# Fitting a nanobody to acyl carrier protein

How do you grip a surface where greasy side chains sit among serines, exposed backbone and charges of both signs? Covering the nonpolar parts pays, but burying a polar group without a partner costs. That is the problem posed by this site on an alphaproteobacterial acyl carrier protein. All structures and binding effects here are computed; none are measured.

Target: MASVKEIVLGAIKDINEDLDMEQFANPTDETPLYGDESELDSLSLVMLVGETEARINDEFDKAIVIASEKAMSMRNSPFRSIGALVEFIEGELAEA

Starting nanobody: EVQLVESGGGLVQAGGSLRLSCVASGIILSDFMNAWYRQPPGNERDWVATIFLTTTFYADSVKGRFTVSRDNAKNTLYLQMNSLEPEDTATYYCWDVNHEIWGQGTLVTVSS

Modelled complex:
Amino acid sequence: MASVKEIVLGAIKDINEDLDMEQFANPTDETPLYGDESELDSLSLVMLVGETEARINDEFDKAIVIASEKAMSMRNSPFRSIGALVEFIEGELAEA
Amino acid sequence: EVQLVESGGGLVQAGGSLRLSCVASGIILSDFMNAWYRQPPGNERDWVATIFLTTTFYADSVKGRFTVSRDNAKNTLYLQMNSLEPEDTATYYCWDVNHEIWGQGTLVTVSS
């Protein structure tokens, strides 16, 4: 069974396959997903979120929603970095 | 030099409308995610609305009454507030996710 982090990294790898973005060459929890220090455009980020959601739900047999009102109301956005996204998803799975 | 400036607040009767603006300078507003928050007198700052790419999200207390929008050409975030109630009285702040900064706030007072 793949971990949440493994699934997120797998989705990033697949989105980045033709783009070869430097920020994803050696990803860490602090690797940015959006903002001035991220090469992802807004559409690519939305696609990454959707792909990750699909893989998470399939792997864990769940129906969580990543781009939810809960995510949108957080001051510390789950979309800021790999680590933030993983932490948010783990929290949602634990509550599901 | 980098700042968000909210405007459009004021005194309005219950049932009235206001349109708030948030103009960014020194930065370009994110085209990904921007939000409005409000702080009622003596209370914590509460989430009001978020625009995420082209999709909008609202707190239950404002759904159907408030509309968030963004005009990237003007580097401006808007909040249209209709059917205002005294409970909407607060200082309204815009927030840019990308830079994690707040504006100075604009006071909205809704009288009964």

Numbering is sequential along each chain, not by an antibody scheme. Replacements are always in the binder, and the residues they touch are the target's. Each design is built on and compared with the reference, the best design so far.

## I28T+M33A

In CDR1, Ile28 has no steady contact, while Met33 rests on the target's Phe79. There is reason to expect that I28T+M33A makes binding much weaker. No reliable pose emerges. Losing methionine's reach may matter, but the two replacements cannot be separated.

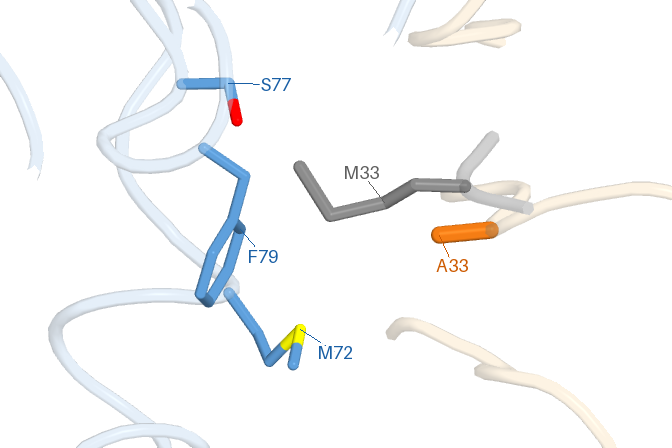
M33A beside target Met72, Ser77 and Phe79, with the old side chain gray, the new one orange and target residues blue. These views use one predicted model apiece and draw its polar contacts as dashes; the text goes by what most predictions agree on, which may be fewer bonds.

## H99Y

His99 in CDR3 hydrogen-bonds to the target's Asp36. Flag H99Y as probably looser than the reference. Its placement is uncertain; perhaps the longer tyrosine cannot reproduce histidine's bond.

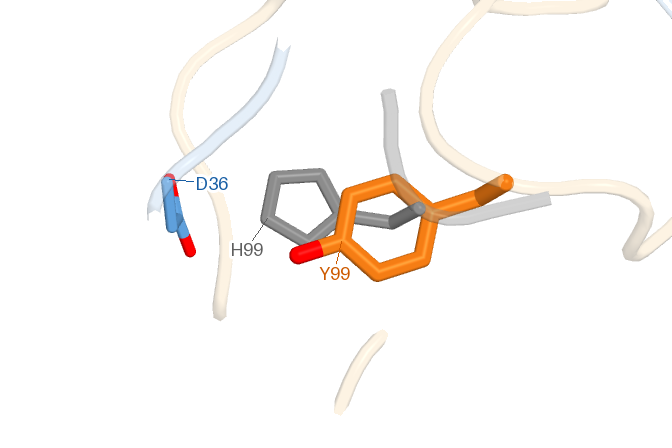
H99Y beside target Asp36.

## L53Y+F57Y

In CDR2, Leu53 touches the target's Val46, and Phe57 lies against Ser68, Glu69 and Met72. The variant's predicted grip is tighter than before, and it becomes the reference.

Tyr53 spreads across Ser42, Leu43 and Val46. Tyr57 keeps the old ring's contacts and adds a hydrogen bond to the Ala67 backbone. Broader coverage, the new bond or both could explain the gain.

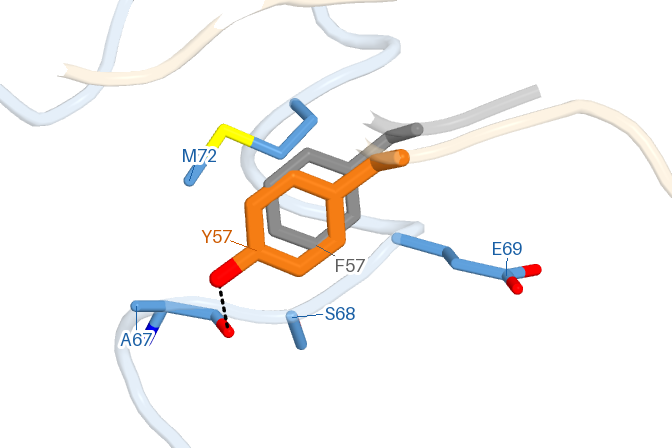
F57Y with target Ala67, Ser68, Glu69 and Met72.

## E100K

Glu100 in CDR3 only grazes the target's Tyr34 and Arg80. E100K is expected to weaken binding greatly. The variant finds no convincing pose. A positive charge near Arg80 may be unwelcome, though such faint contacts leave the cause uncertain.

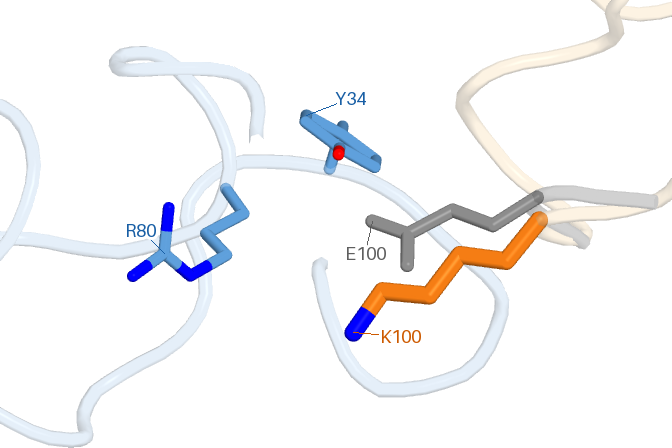
E100K laid onto the reference pose, near target Tyr34 and Arg80.

## Y57L

Tyr57 covers the target's Ala67, Ser68, Glu69 and Met72 while bonding to the backbone. Y57L gets flagged as probably far looser. The complex cannot be placed reliably, plausibly because leucine offers neither a flat ring nor a hydroxyl.

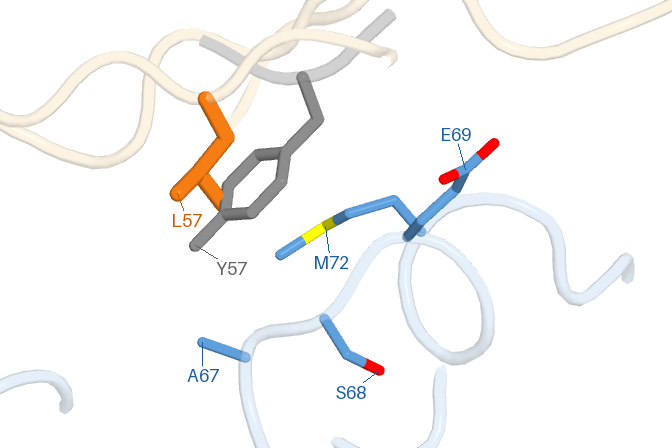
Y57L with target Ala67, Ser68, Glu69 and Met72.

## M33Q

Met33 still leans on the target's Phe79. With M33Q, the modelled grip is tighter, and the replacement carries forward.

Gln33 hydrogen-bonds to Ser77, while the binder's Asn98 gains contact with the target's Tyr34. Glutamine has roughly methionine's reach but a polar tip, which seems to suit this partly polar loop.

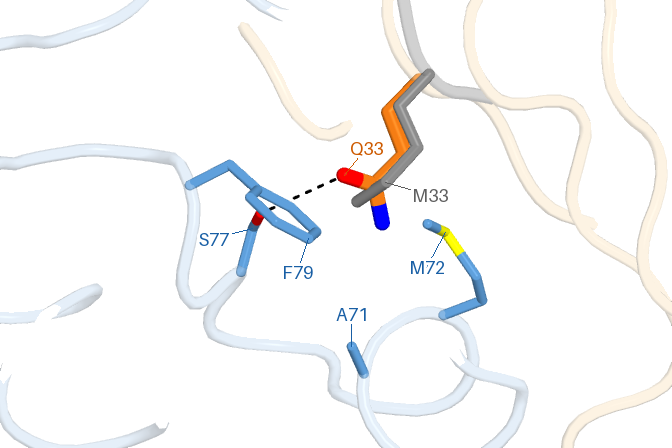
M33Q among target Ala71, Met72, Ser77 and Phe79.

## D31W+N98D

Asp31 hydrogen-bonds to the target's Ser42; Asn98 touches Tyr34 and bonds to the Gly35 backbone. There is reason to expect much weaker binding from this pair.

Trp31 finds no steady partner. Asp98 bonds to the backbone of Asp36 but sits near its negative charge, and the binder's Val97 loses its hold on Tyr34. Either the lost serine bond or charge repulsion could contribute.

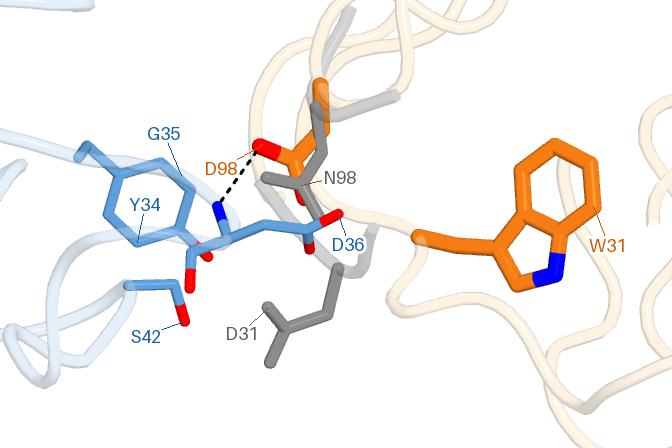
D31W+N98D near target Tyr34, Gly35, Asp36 and Ser42.

## F32L

Phe32 in CDR1 nestles against the target's Tyr34, Leu45 and Phe79. Flag F32L as probably tighter, making it the new reference.

Leu32 keeps Tyr34 and Leu45 and trades Phe79 for Ser42. The binder's Asp31 gains a hydrogen bond to Tyr34, although Gln33 and Val97 lose their bonds to the target. The smaller side chain may let CDR1 settle more comfortably.

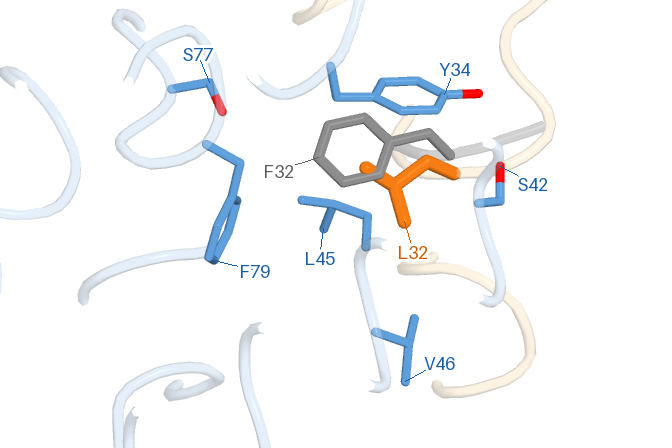
F32L among target Tyr34, Ser42, Leu45, Val46, Ser77 and Phe79.

## Q33L

Gln33 now only brushes the target's Ala71, Met72, Ser77 and Phe79. The Q33L variant's computed grip is looser.

Leu33 makes similarly faint contacts, and the binder's Trp95 loses a bond to the Arg75 backbone. A branched, nonpolar side chain may fit poorly here, but the direct contacts explain little.

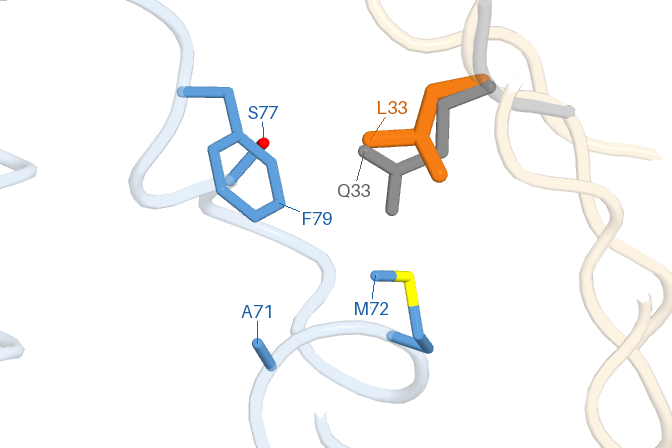
Q33L among target Ala71, Met72, Ser77 and Phe79.

## S30F+T50R

Ser30 skims the target's Tyr34, while Thr50 in CDR2 touches Met72 and hydrogen-bonds to its backbone. Expect S30F+T50R to bind much more weakly. No dependable pose results. Arginine may crowd the threonine's spot, though phenylalanine could also be responsible.

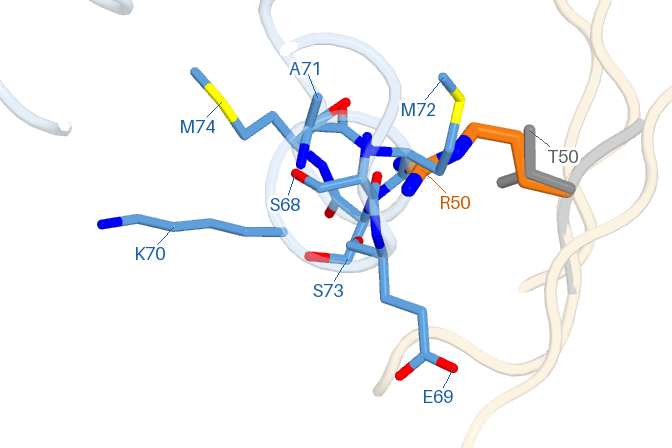
T50R laid onto the reference pose, beside target residues Ser68 through Met74.

## Y53W+Y57A

Tyr53 covers the target's Ser42, Leu43 and Val46, and Tyr57 spans Ala67 to Glu69 plus Met72. This pair is flagged as probably far looser.

Trp53 touches the same residues as before, but Ala57 keeps only Glu69 and Met72 and loses the backbone bond. That makes position 57 the likelier cause, consistent with Y57L.

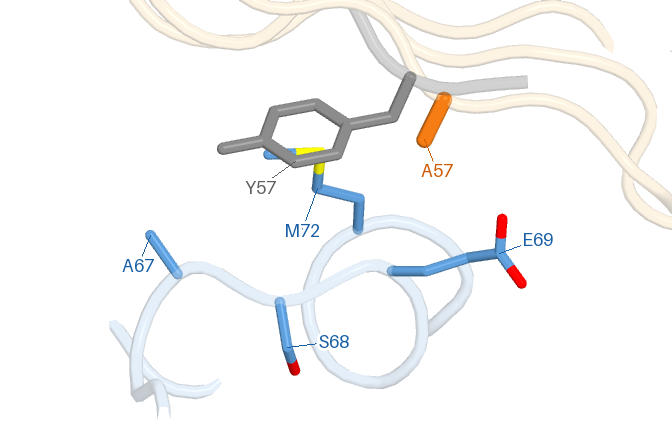
Y57A with target Ala67, Ser68, Glu69 and Met72.

## Y57F+V97L

Tyr57 bonds to the target's Ala67 backbone, and Val97 in CDR3 touches Ser77. The variant's predicted grip is much looser.

Phe57 preserves the packing without the bond. Leu97 contacts Tyr34 instead of Ser77, and the binder's Trp95 loses its hold on Arg75. With both regions disturbed, the missing hydroxyl cannot take all the blame.

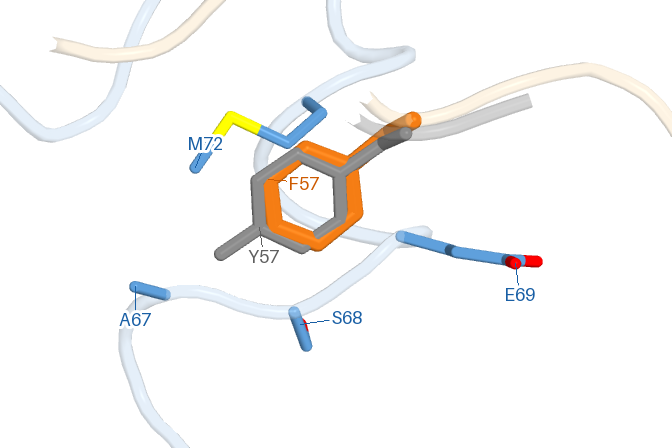
Y57F with target Ala67, Ser68, Glu69 and Met72.

## N98D

Asn98 now touches only the target's Gly35. There is reason to expect that N98D makes binding neither stronger nor weaker, so the reference stays.

Asp98 contacts Tyr34 and Gly35. This tolerance points toward D31W as the trouble in the earlier pair, although the reference has changed since.

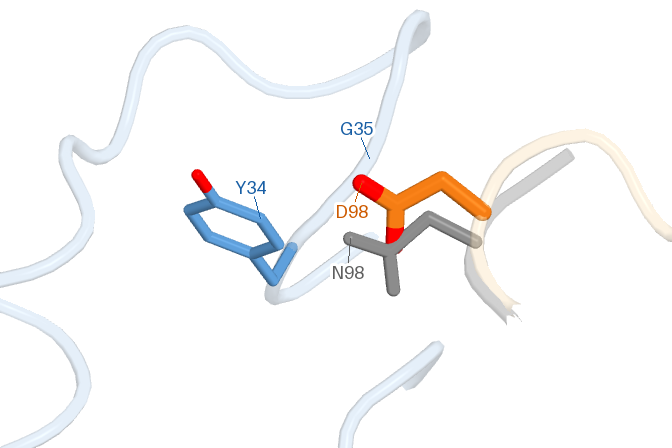
N98D beside target Tyr34 and Gly35.

## N98Y

The same Asn98, resting on the target's Gly35, becomes tyrosine. Flag N98Y as probably indistinguishable from the reference, which is retained. The ring reaches Tyr34, Gly35 and Asp36, so extra contact with this loop apparently buys little.

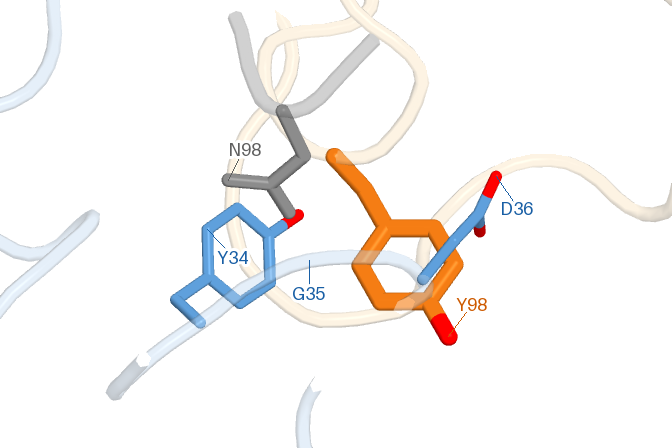
N98Y beside target Tyr34, Gly35 and Asp36.

## L32F+E100G

Leu32 sits against the target's Tyr34, Ser42 and Leu45, while Glu100 grazes Asn76. The modelled grip is looser than before.

Phe32 regains Phe79, but the binder's Asp31 loses its bond to Tyr34, mirroring F32L. Gly100 has no steady contact. The returning ring is a plausible cause, though glycine may also loosen CDR3.

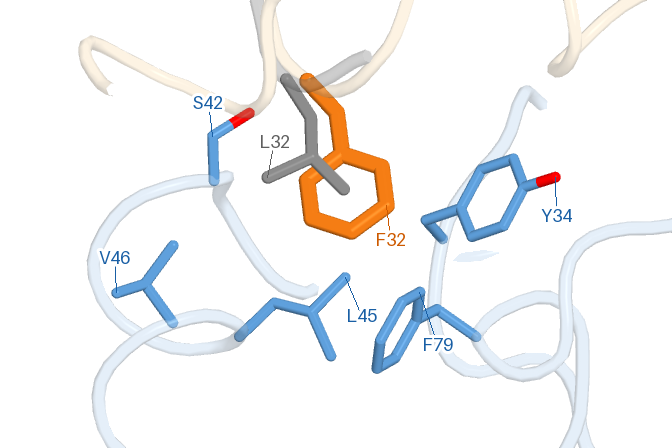
L32F among target Tyr34, Ser42, Leu45, Val46 and Phe79.

## Y57L in the current reference

Tyr57 still holds the target's Ala67 backbone and covers Ser68, Glu69 and Met72. Y57L is expected to make binding much weaker.

This time there is a pose to inspect. Leu57 loses Ala67 entirely, and the binder's Trp47 and Trp95 lose bonds to the target backbone. Tyrosine may help seat the wider interface.

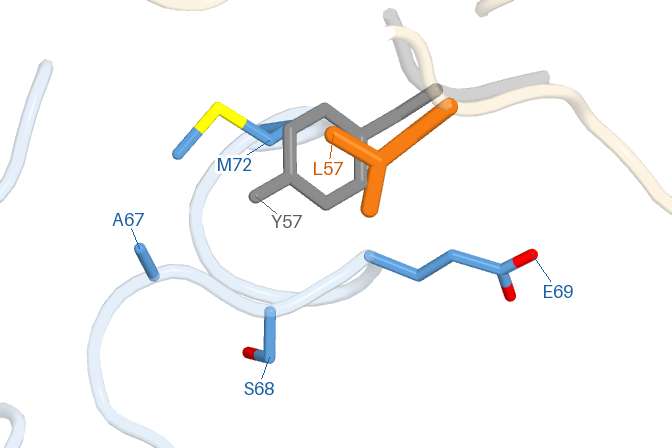
Y57L with target Ala67, Ser68, Glu69 and Met72.

## F52Y+E100D

Phe52 in CDR2 meets the target's Met72 and Phe79, while Glu100 lightly touches Asn76. Flag this pair as probably tighter; it becomes the reference.

Tyr52 adds Val46 and Ala67, and the binder's Gln33 regains its Ser77 bond and touches Phe79. Asp100 keeps the negative charge without steady contact. The contacts point to tyrosine's wider coverage, but neither replacement is tested alone.

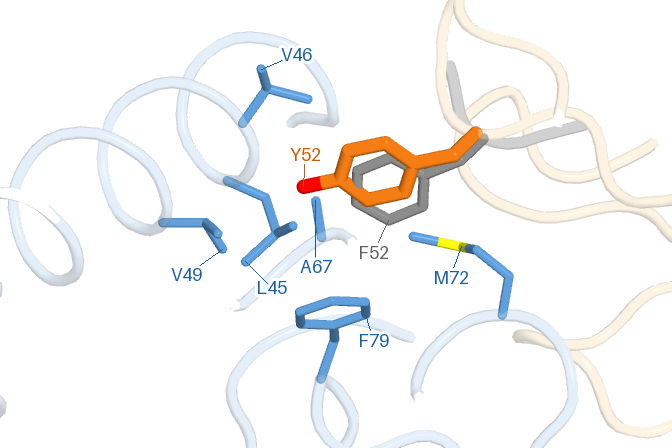
F52Y among target Leu45, Val46, Val49, Ala67, Met72 and Phe79.

## L32I+Y52N

Leu32 touches the target's Tyr34, Ser42 and Leu45; Tyr52 bridges Val46, Ala67, Met72 and Phe79. The variant's predicted grip is far looser, with no trustworthy pose. Asparagine probably cannot cover that nonpolar patch, and isoleucine's different branching may add to the loss.

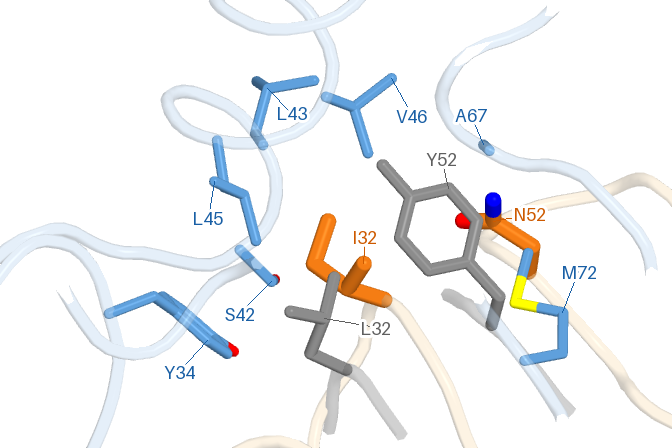
L32I+Y52N with target Tyr34, Ser42, Leu43, Leu45, Val46, Ala67 and Met72.

## N98D in the current reference

Asn98 now rests on the target's Tyr34. There is reason to expect that N98D leaves binding about the same, and the reference stands. Asp98 keeps that contact, which apparently does not depend on the amide.

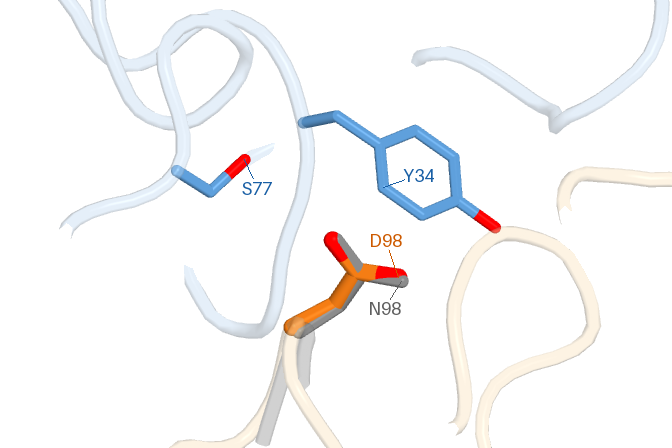
N98D near target Tyr34 and Ser77.

## What this target wants

The best design carries F32L+M33Q+F52Y+L53Y+F57Y+E100D. It has a confidently modelled interface and is predicted to bind far better than the starting nanobody.

Final sequence: EVQLVESGGGLVQAGGSLRLSCVASGIILSDLQNAWYRQPPGNERDWVATIYYTTTYYADSVKGRFTVSRDNAKNTLYLQMNSLEPEDTATYYCWDVNHDIWGQGTLVTVSS

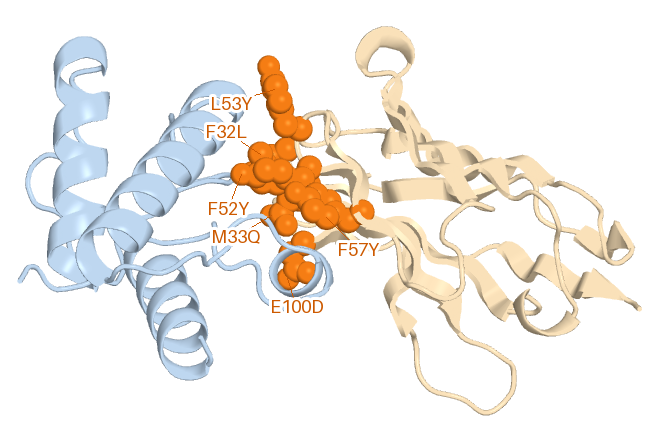
The final complex, with the target pale blue, the binder pale orange and side chains that differ from the start as orange spheres.

The predictions favor tyrosines in CDR2. The binder's Tyr52 and Tyr53 cover the nonpolar surface around the target's Leu43, Val46, Met72 and Phe79. Tyr57 has the strongest support, pairing a ring against Met72 with a bond to the Ala67 backbone.

In CDR1, they favor a modest hydrophobe, Leu32, between polar neighbors: Asp31 bonds to the target's Tyr34 and Ser42, and Gln33 to Ser77. They also favor keeping the binder's His99 opposite Asp36, and are consistent with a small Thr50 and an acidic position 100. Position 98 accepts asparagine, aspartate or tyrosine.

The unchanged framework contributes too: the binder's Tyr37, Trp47 and Lys63 engage the target's Glu69, Met72, Ser73 and Arg75, although no design tests their importance.

The predictions argue against leucine at 33 or 57, tyrosine at 99 and lysine at 100. Bulky residues at 30, 31 or 50 and a small one at 52 are also suspect, but only on the evidence of paired replacements.